Nanobody edits against the ribosome-associated translation inhibitor RaiA

The target is RaiA, a ribosome-associated translation inhibitor from Bacteria candidate phyla; the sequence may be one domain of it: MTIDIQGLPTRSALRTRVAKQLTEALRPLGAKPVTAKATFFAERGPGIGVRCALTVRLPYRPSVRVEHVSDTPRSAFDGSFATLERQLAKYRERLSERRRRPKKYYVAKRLLTAGLAPGEER
The binder is a nanobody, numbered here sequentially along the chain; its starting sequence is: QVQLQESGGGLVQAGGSLRLSCAASGRDVDELAMGWYRQAPGKERELVATIVLETNTDYADSVRGRFTIARDNAKNTVYLQMNSLNPEDTAVYYCNARLSDYYLGKTYDYWGQGTQVTVSS

Predicted complex (target, then binder):
């Protein structure tokens, strides 16, 4: 697992928070190579603004890309991270469904016992 | 909670320079949006300069090119270098720290007590 953080000082409390929260959010996704990038940008416009963009590259899936704009770096990250967690929960749910319902195994066993070939459903 | 303490104000002649300092405690300045405001007698408080992230700075048009905002993360301090001062820069200067709480949807502004800058002609 690789985490790349751009747009923050090398030694900062916010950099530490970003690394910790991304690590914890990504750890349950398993042993496959997962990479995350966090980038902080200045936003122009009325008042001062910060955009935090988060990108997570998943094995054999499209990347998850989210962003949030706020007037502070902490809130920009927290908003982007909240969206990221919601999207990662959807991915984790799909992994859990595959574990809970090994349809091929049970269907094949039942069909062979009943004299039906695997994969022939009504 | 963020506490802010300004220093460096005083009396200076036109064309002179001052450097204001704002020492922050309670939070690291790299989590915050930091800024300097000023209020002249009989006027509303106005934004002078802001800094967020490492080098994202902005300035009021009246001070652009003369004032420079900077921060020192190791000292948790923000500076305002004021050059080419004129009498219209006379004001109380306030340090501001903004903290936004994404989960509560609230923005908190913390202010120092201010430091007087007086520019004589």
Every structure below is modelled and every effect on binding is a prediction computed from such models, not a measurement.

1. The first mutant carries E31D, a swap in CDR1. Predicted affinity hardly moves, so the parent sequence stays as it was. In the parent, the binder's E31 forms a salt bridge with the target's R74. D31 keeps the negative charge but loses that bridge in the model, left with only slight contact with L14, T72, P73 and R74. Aspartate is one carbon shorter, which probably explains the lost reach; the loss seems to cost little here.

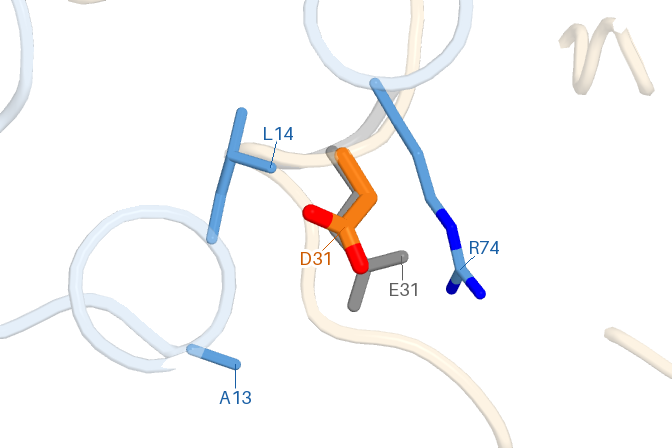
Close-up of E31D, with the old side chain in gray, the new one in orange and the target's A13, L14 and R74 in blue. Throughout, dashed lines are the polar contacts of just the one model drawn; a bond that most other predictions lack is treated as absent in the text.

2. The next mutant has E54L, in CDR2. The calculation neither favors nor disfavors it, and the parent sequence is kept. E54 has only marginal contact with the target's L8 and P9, in a loop. L54 settles more firmly against G7, L8 and P9, as expected when a greasy side chain replaces a charged one beside nonpolar residues. The extra contact brings no predicted gain, and the contacts don't show why.

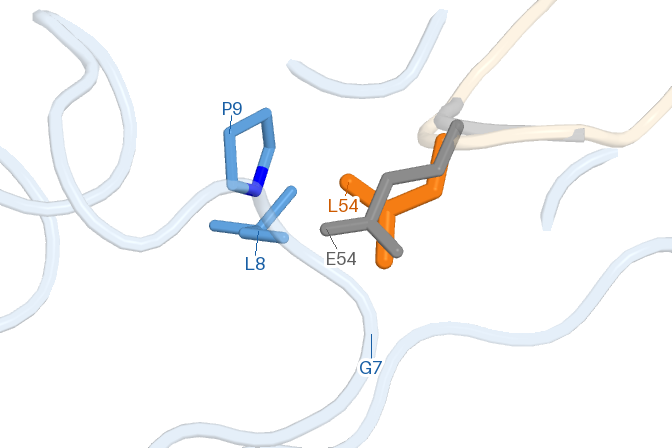
Close-up of E54L beside the target's G7, L8 and P9.

3. Here L53, also in CDR2, becomes tyrosine: L53Y. The swap is predicted to weaken binding, and the parent sequence remains in place. L53 nestles among the target's F40, F41, V50 and P73. Y53 still touches F40, F41 and V50, adds G7 and A42, and its side chain hydrogen-bonds to the backbone of G7 and F40. Meanwhile, the binder's D30 loses its hydrogen bond and its contact with S12, and V52 loses V50. The larger aromatic ring may fit only by disturbing its neighbors.

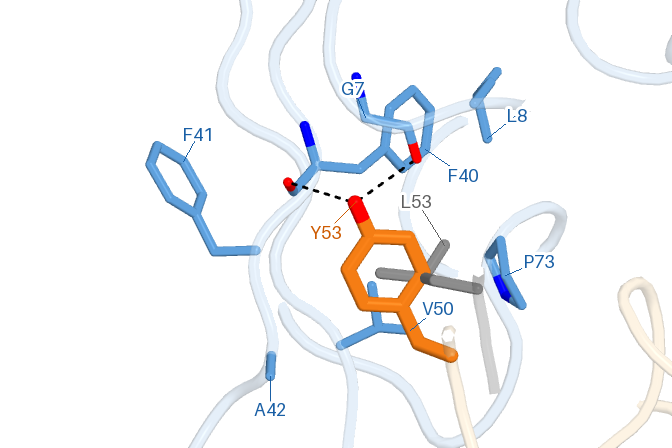
Close-up of L53Y, with the target's G7, L8, F40, F41, A42, V50 and P73.

4. This mutant combines E31D + I51W + L53V, one swap in CDR1 and two in CDR2. It is far inferior by the score, and the parent sequence is retained. D31 this time keeps the salt bridge with the target's R74. I51, which only grazes I48 in the parent, becomes a tryptophan with no lasting contact. V53 holds on to V50 and P73 but gives up F40 and F41, as a smaller side chain might. E31D alone was neutral, so suspicion falls on the other two swaps or on the combination; the trial can't separate them.

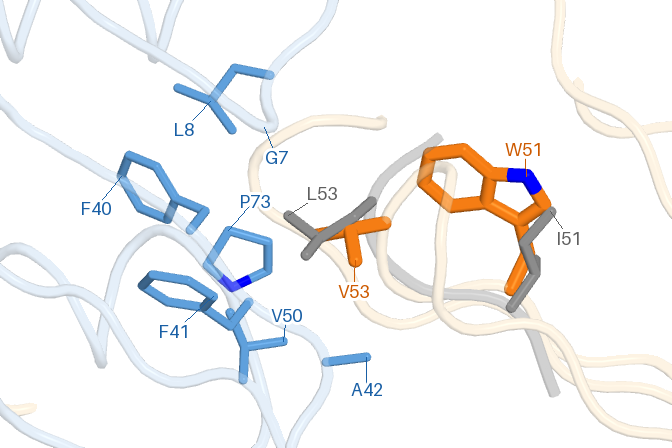
Close-up of L53V and I51W, with the target's G7, L8, F40, F41, A42, V50 and P73.

5. V52G removes a side chain from the middle of CDR2. Predicted affinity falls heavily, and the parent sequence carries on. V52 sits against the target's I48, V50 and P73, a nonpolar patch. With glycine there, the modelling no longer settles on a reliable placement of the binder, so no contacts can be read for G52. Losing the whole hydrophobic side chain, and perhaps gaining loop flexibility, is a likely cause.

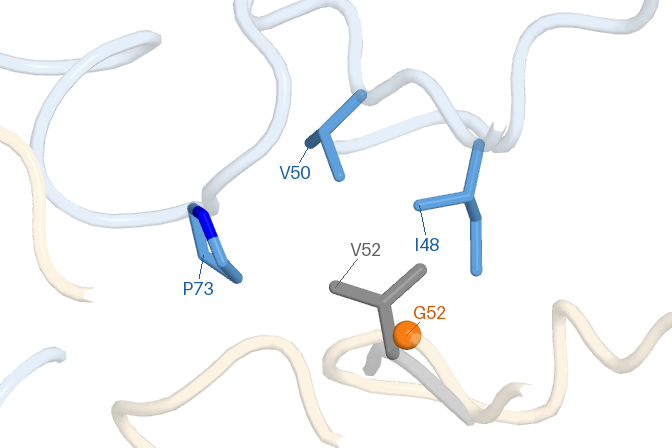
Close-up of V52G, with the mutant laid onto the earlier design's pose, and the target's I48, V50 and P73.

6. Three swaps come together: T50P + I51F in CDR2 and S100D in CDR3. The set is predicted to destabilize the complex, and the parent sequence stands. P50 gains contact with the target's I48, while F51 finds no stable partner. S100 hydrogen-bonds to D71 in the parent; D100 instead bonds to S70 and to the backbone of D71, and touches T72. It also places a second negative charge near D71, a plausible source of repulsion, though the three swaps can't be told apart. Nearby, N56 loses A42 as L53 gains it.

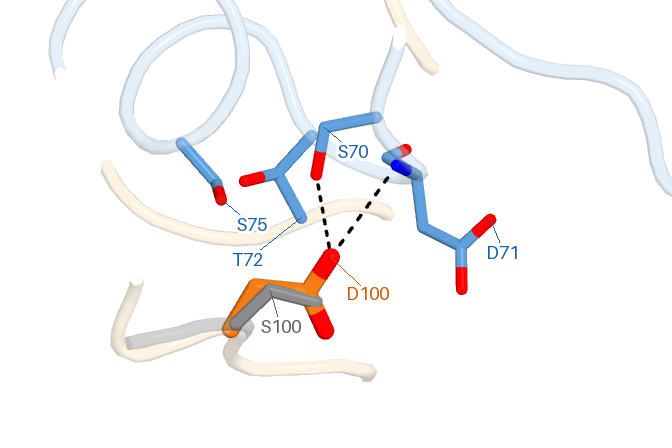
Close-up of S100D, with the target's S70, D71, T72 and S75.

7. N56F puts an aromatic ring near the end of CDR2. It scores level with the parent sequence, which is not replaced. N56 rests against the target's A42, and F56 does the same, so the added bulk appears to find no new surface. Around it, the binder's D58 gains a salt bridge with the target's R44, while V52 loses its contact with P73.

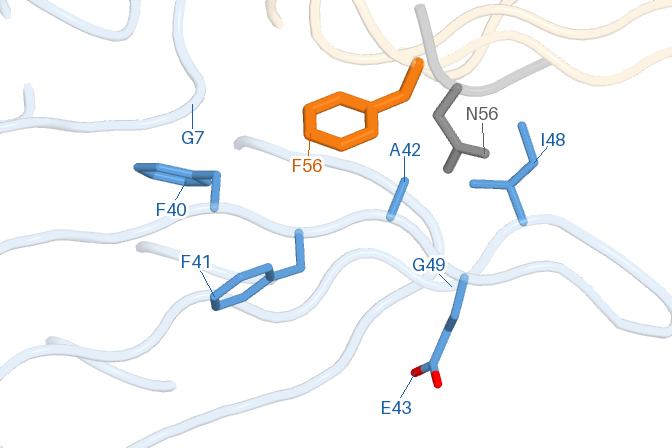
Close-up of N56F, with the target's G7, F40, F41, A42, E43, I48 and G49.

8. S100G strips the side chain from S100 in CDR3. The predicted effect is negligible, and the parent sequence stays. The hydrogen bond from S100 to the target's D71 disappears, but the backbone of G100 makes one to T72, and the binder's R98 now also touches T72. One bond in place of another may be why the change is so well tolerated.

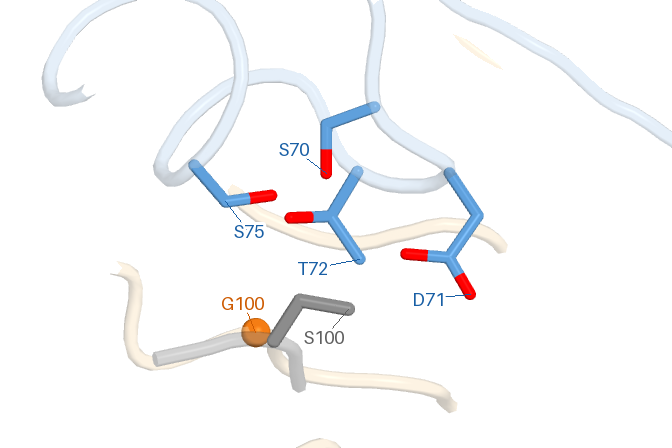
Close-up of S100G, with the target's S70, D71, T72 and S75.

9. This mutant joins D30E in CDR1 to Y102F + Y103R in CDR3. The calculation strongly disfavors it, leaving the parent sequence unchanged. E30 trades the hydrogen bond to the target's S12 for one to the backbone of A13, touching both residues. F102 keeps H68, D78, G79 and A82 but loses S75. Y103 rests on D78 in the parent, whereas R103 makes no lasting contact, even with that acid close by. V52 also loses P73. Giving up tyrosine's hydroxyl and ring may contribute, but no single swap can be blamed.

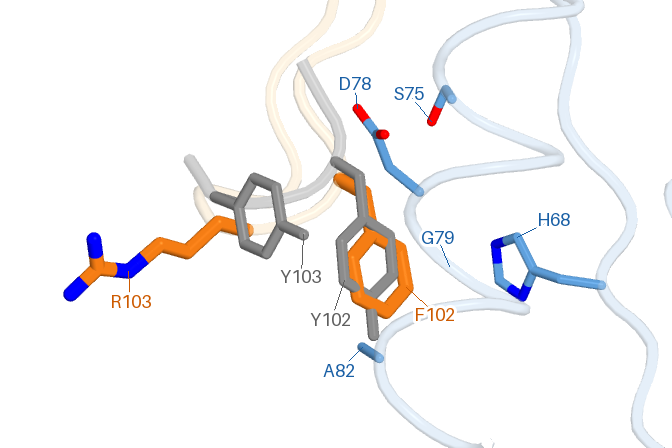
Close-up of Y102F and Y103R, with the target's H68, S75, D78, G79 and A82.

10. Position 100 changes again, this time with S100T. The swap is predicted to strengthen binding, and this mutant becomes the new parent sequence. T100 keeps the hydrogen bond that S100 makes to the target's D71, and also lies against S75. Threonine has serine's hydroxyl plus a methyl group, and that small added surface is the likely source of the gain.

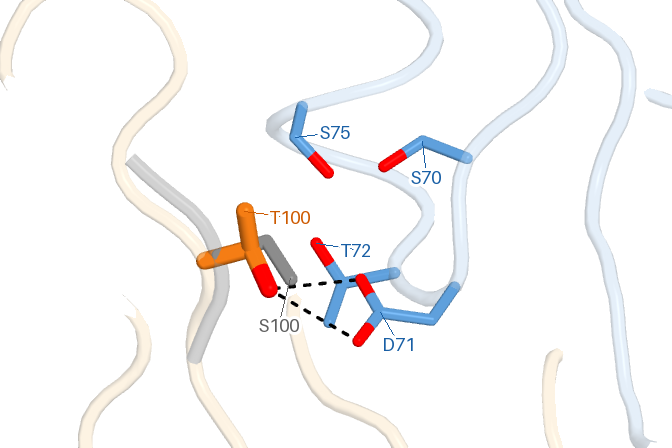
Close-up of S100T, with the target's S70, D71, T72 and S75.

11. Y102P replaces a CDR3 tyrosine with proline. Predicted affinity drops severely, and the parent sequence, now with T100, is kept. Y102 covers the target's H68, S75, D78, G79 and A82, a broad contact for one residue. The mutant's binding pose can't be modelled with confidence, so P102 has no contacts to interpret. The loss of the large aromatic side chain probably matters, and proline's rigid backbone could add to the harm.

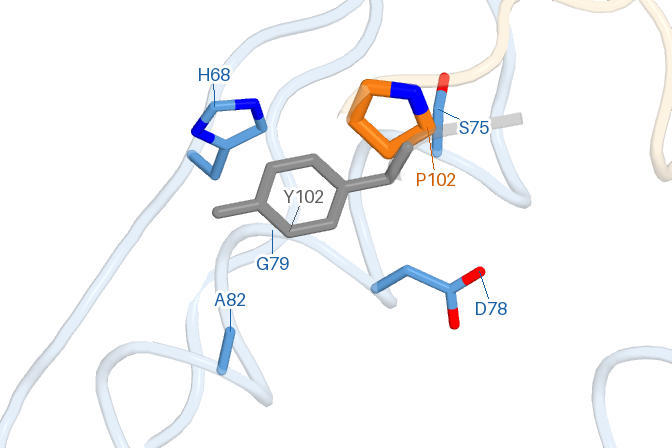
Close-up of Y102P, with the mutant laid onto the earlier design's pose, and the target's H68, S75, D78, G79 and A82.

12. L99D puts an acid in CDR3, next to T100. This mutant is superior by the score and becomes the parent sequence. L99 lies against the target's R74, while D99 has only a faint contact with T72. Elsewhere, the binder's E31 gains contact with L14. A nonpolar side chain gains little beside a charged arginine, so an acid may suit this setting better, but the contacts alone don't account for the improvement.

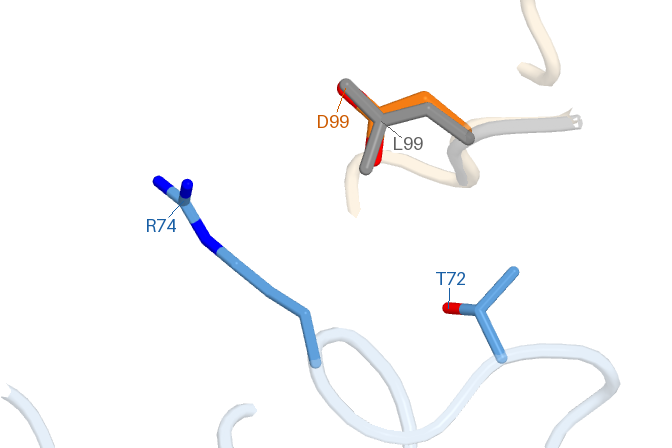
Close-up of L99D, with the target's T72 and R74.

13. A33L in CDR1, L53A in CDR2 and T100N in CDR3 are tried together. The trio is predicted to weaken binding greatly, so the parent sequence holds. L33 gains contact with the target's D71, and N100 bonds to S70 and S75 rather than D71. A53 has only slight contact with G7, P9 and P73, where L53 reached F40, F41, V50 and P73; so small a side chain probably leaves that patch poorly filled. E54 gains contacts with G7 and L8, but D30 loses its bond to S12, E31 loses L14, and N56 loses its bond to the backbone of G49. The shares of the three swaps remain unknown.

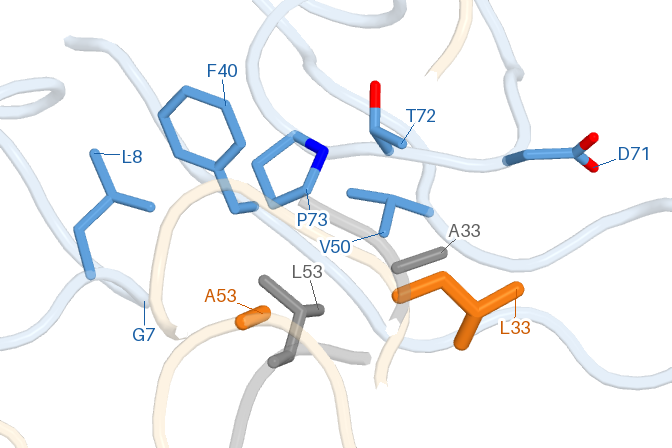
Close-up of L53A and A33L, with the target's G7, L8, F40, V50, D71, T72 and P73.

14. The next set is D30M in CDR1 with I51Y + N56Q in CDR2. The combination is predicted to be strongly destabilizing, and the parent sequence is unchanged. M30 still touches the target's P9 but loses D30's hydrogen bond to S12, which methionine is poorly suited to replace. Y51 has no lasting contact. Q56 stays on A42 but loses I48 and the bond to the backbone of G49. R98 gains contact with D71. Any of the three swaps could be responsible.

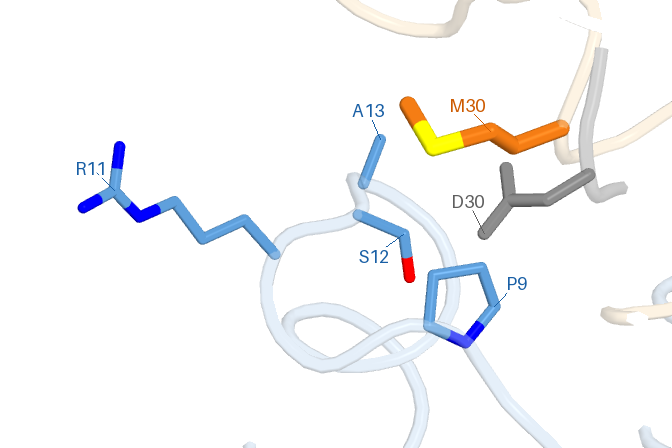
Close-up of D30M, with the target's P9, R11, S12 and A13.

15. R27K in CDR1 is combined with L53I + T55P in CDR2. Predicted affinity rises, and this mutant becomes the parent sequence. R27 sits near the target's R74, two positive charges together; K27 has no lasting contact. I53 keeps F40 and V50 but not F41 or P73, and position 55 makes no lasting contact before or after. D30, itself unchanged, now touches A13 and hydrogen-bonds to the backbone of A13 and L14. Those new bonds may underlie the gain, but it can't be assigned to one swap.

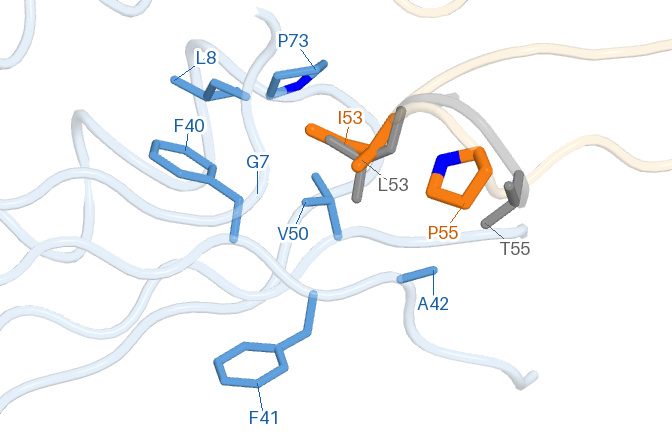
Close-up of L53I and T55P, with the target's G7, L8, F40, F41, A42, V50 and P73.

The overall best is this last mutant, which carries R27K + L53I + T55P + L99D + S100T and is predicted to bind far better than the starting sequence: QVQLQESGGGLVQAGGSLRLSCAASGKDVDELAMGWYRQAPGKERELVATIVIEPNTDYADSVRGRFTIARDNAKNTVYLQMNSLNPEDTAVYYCNARDTDYYLGKTYDYWGQGTQVTVSS

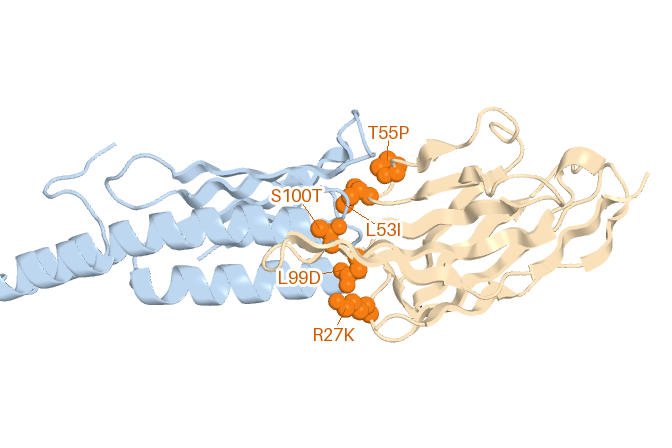
The whole complex, with the target in pale blue, the binder in pale orange and the side chains that differ from the start as orange spheres.

What this target wants, as far as the predictions go, is a binder that meets three kinds of surface. The first is nonpolar: F40, V50 and P73. V52 and position 53 cover it, and the predictions favor a branched, medium-sized aliphatic side chain at each. Glycine at 52 is heavily disfavored, and tyrosine at 53 is too. Valine and alanine at 53 appear only in losing combinations, so the case against them is weaker.

The second is the helix surface around S75, D78, G79 and A82, with H68 beside it. Y102 covers it and Y103 adds contact with D78. Proline at 102 is strongly disfavored; keeping both tyrosines is the cautious choice, since phenylalanine at 102 and arginine at 103 were only tested together, alongside D30E.

The third is polar and charged. D30 suits S12 and the nearby backbone, and R98 pairs with D71. E31 pairs with R17 and R74 in the best model, though aspartate alone cost little there. At position 100, a small side chain with a hydroxyl and a methyl is favored, glycine is tolerated, and a second acid beside D71 looks risky. At 99, aspartate is favored over leucine. Large aromatics at 51 never find a lasting contact and appear only in losing sets, so they are best avoided. Position 56 tolerates phenylalanine, so it offers some freedom.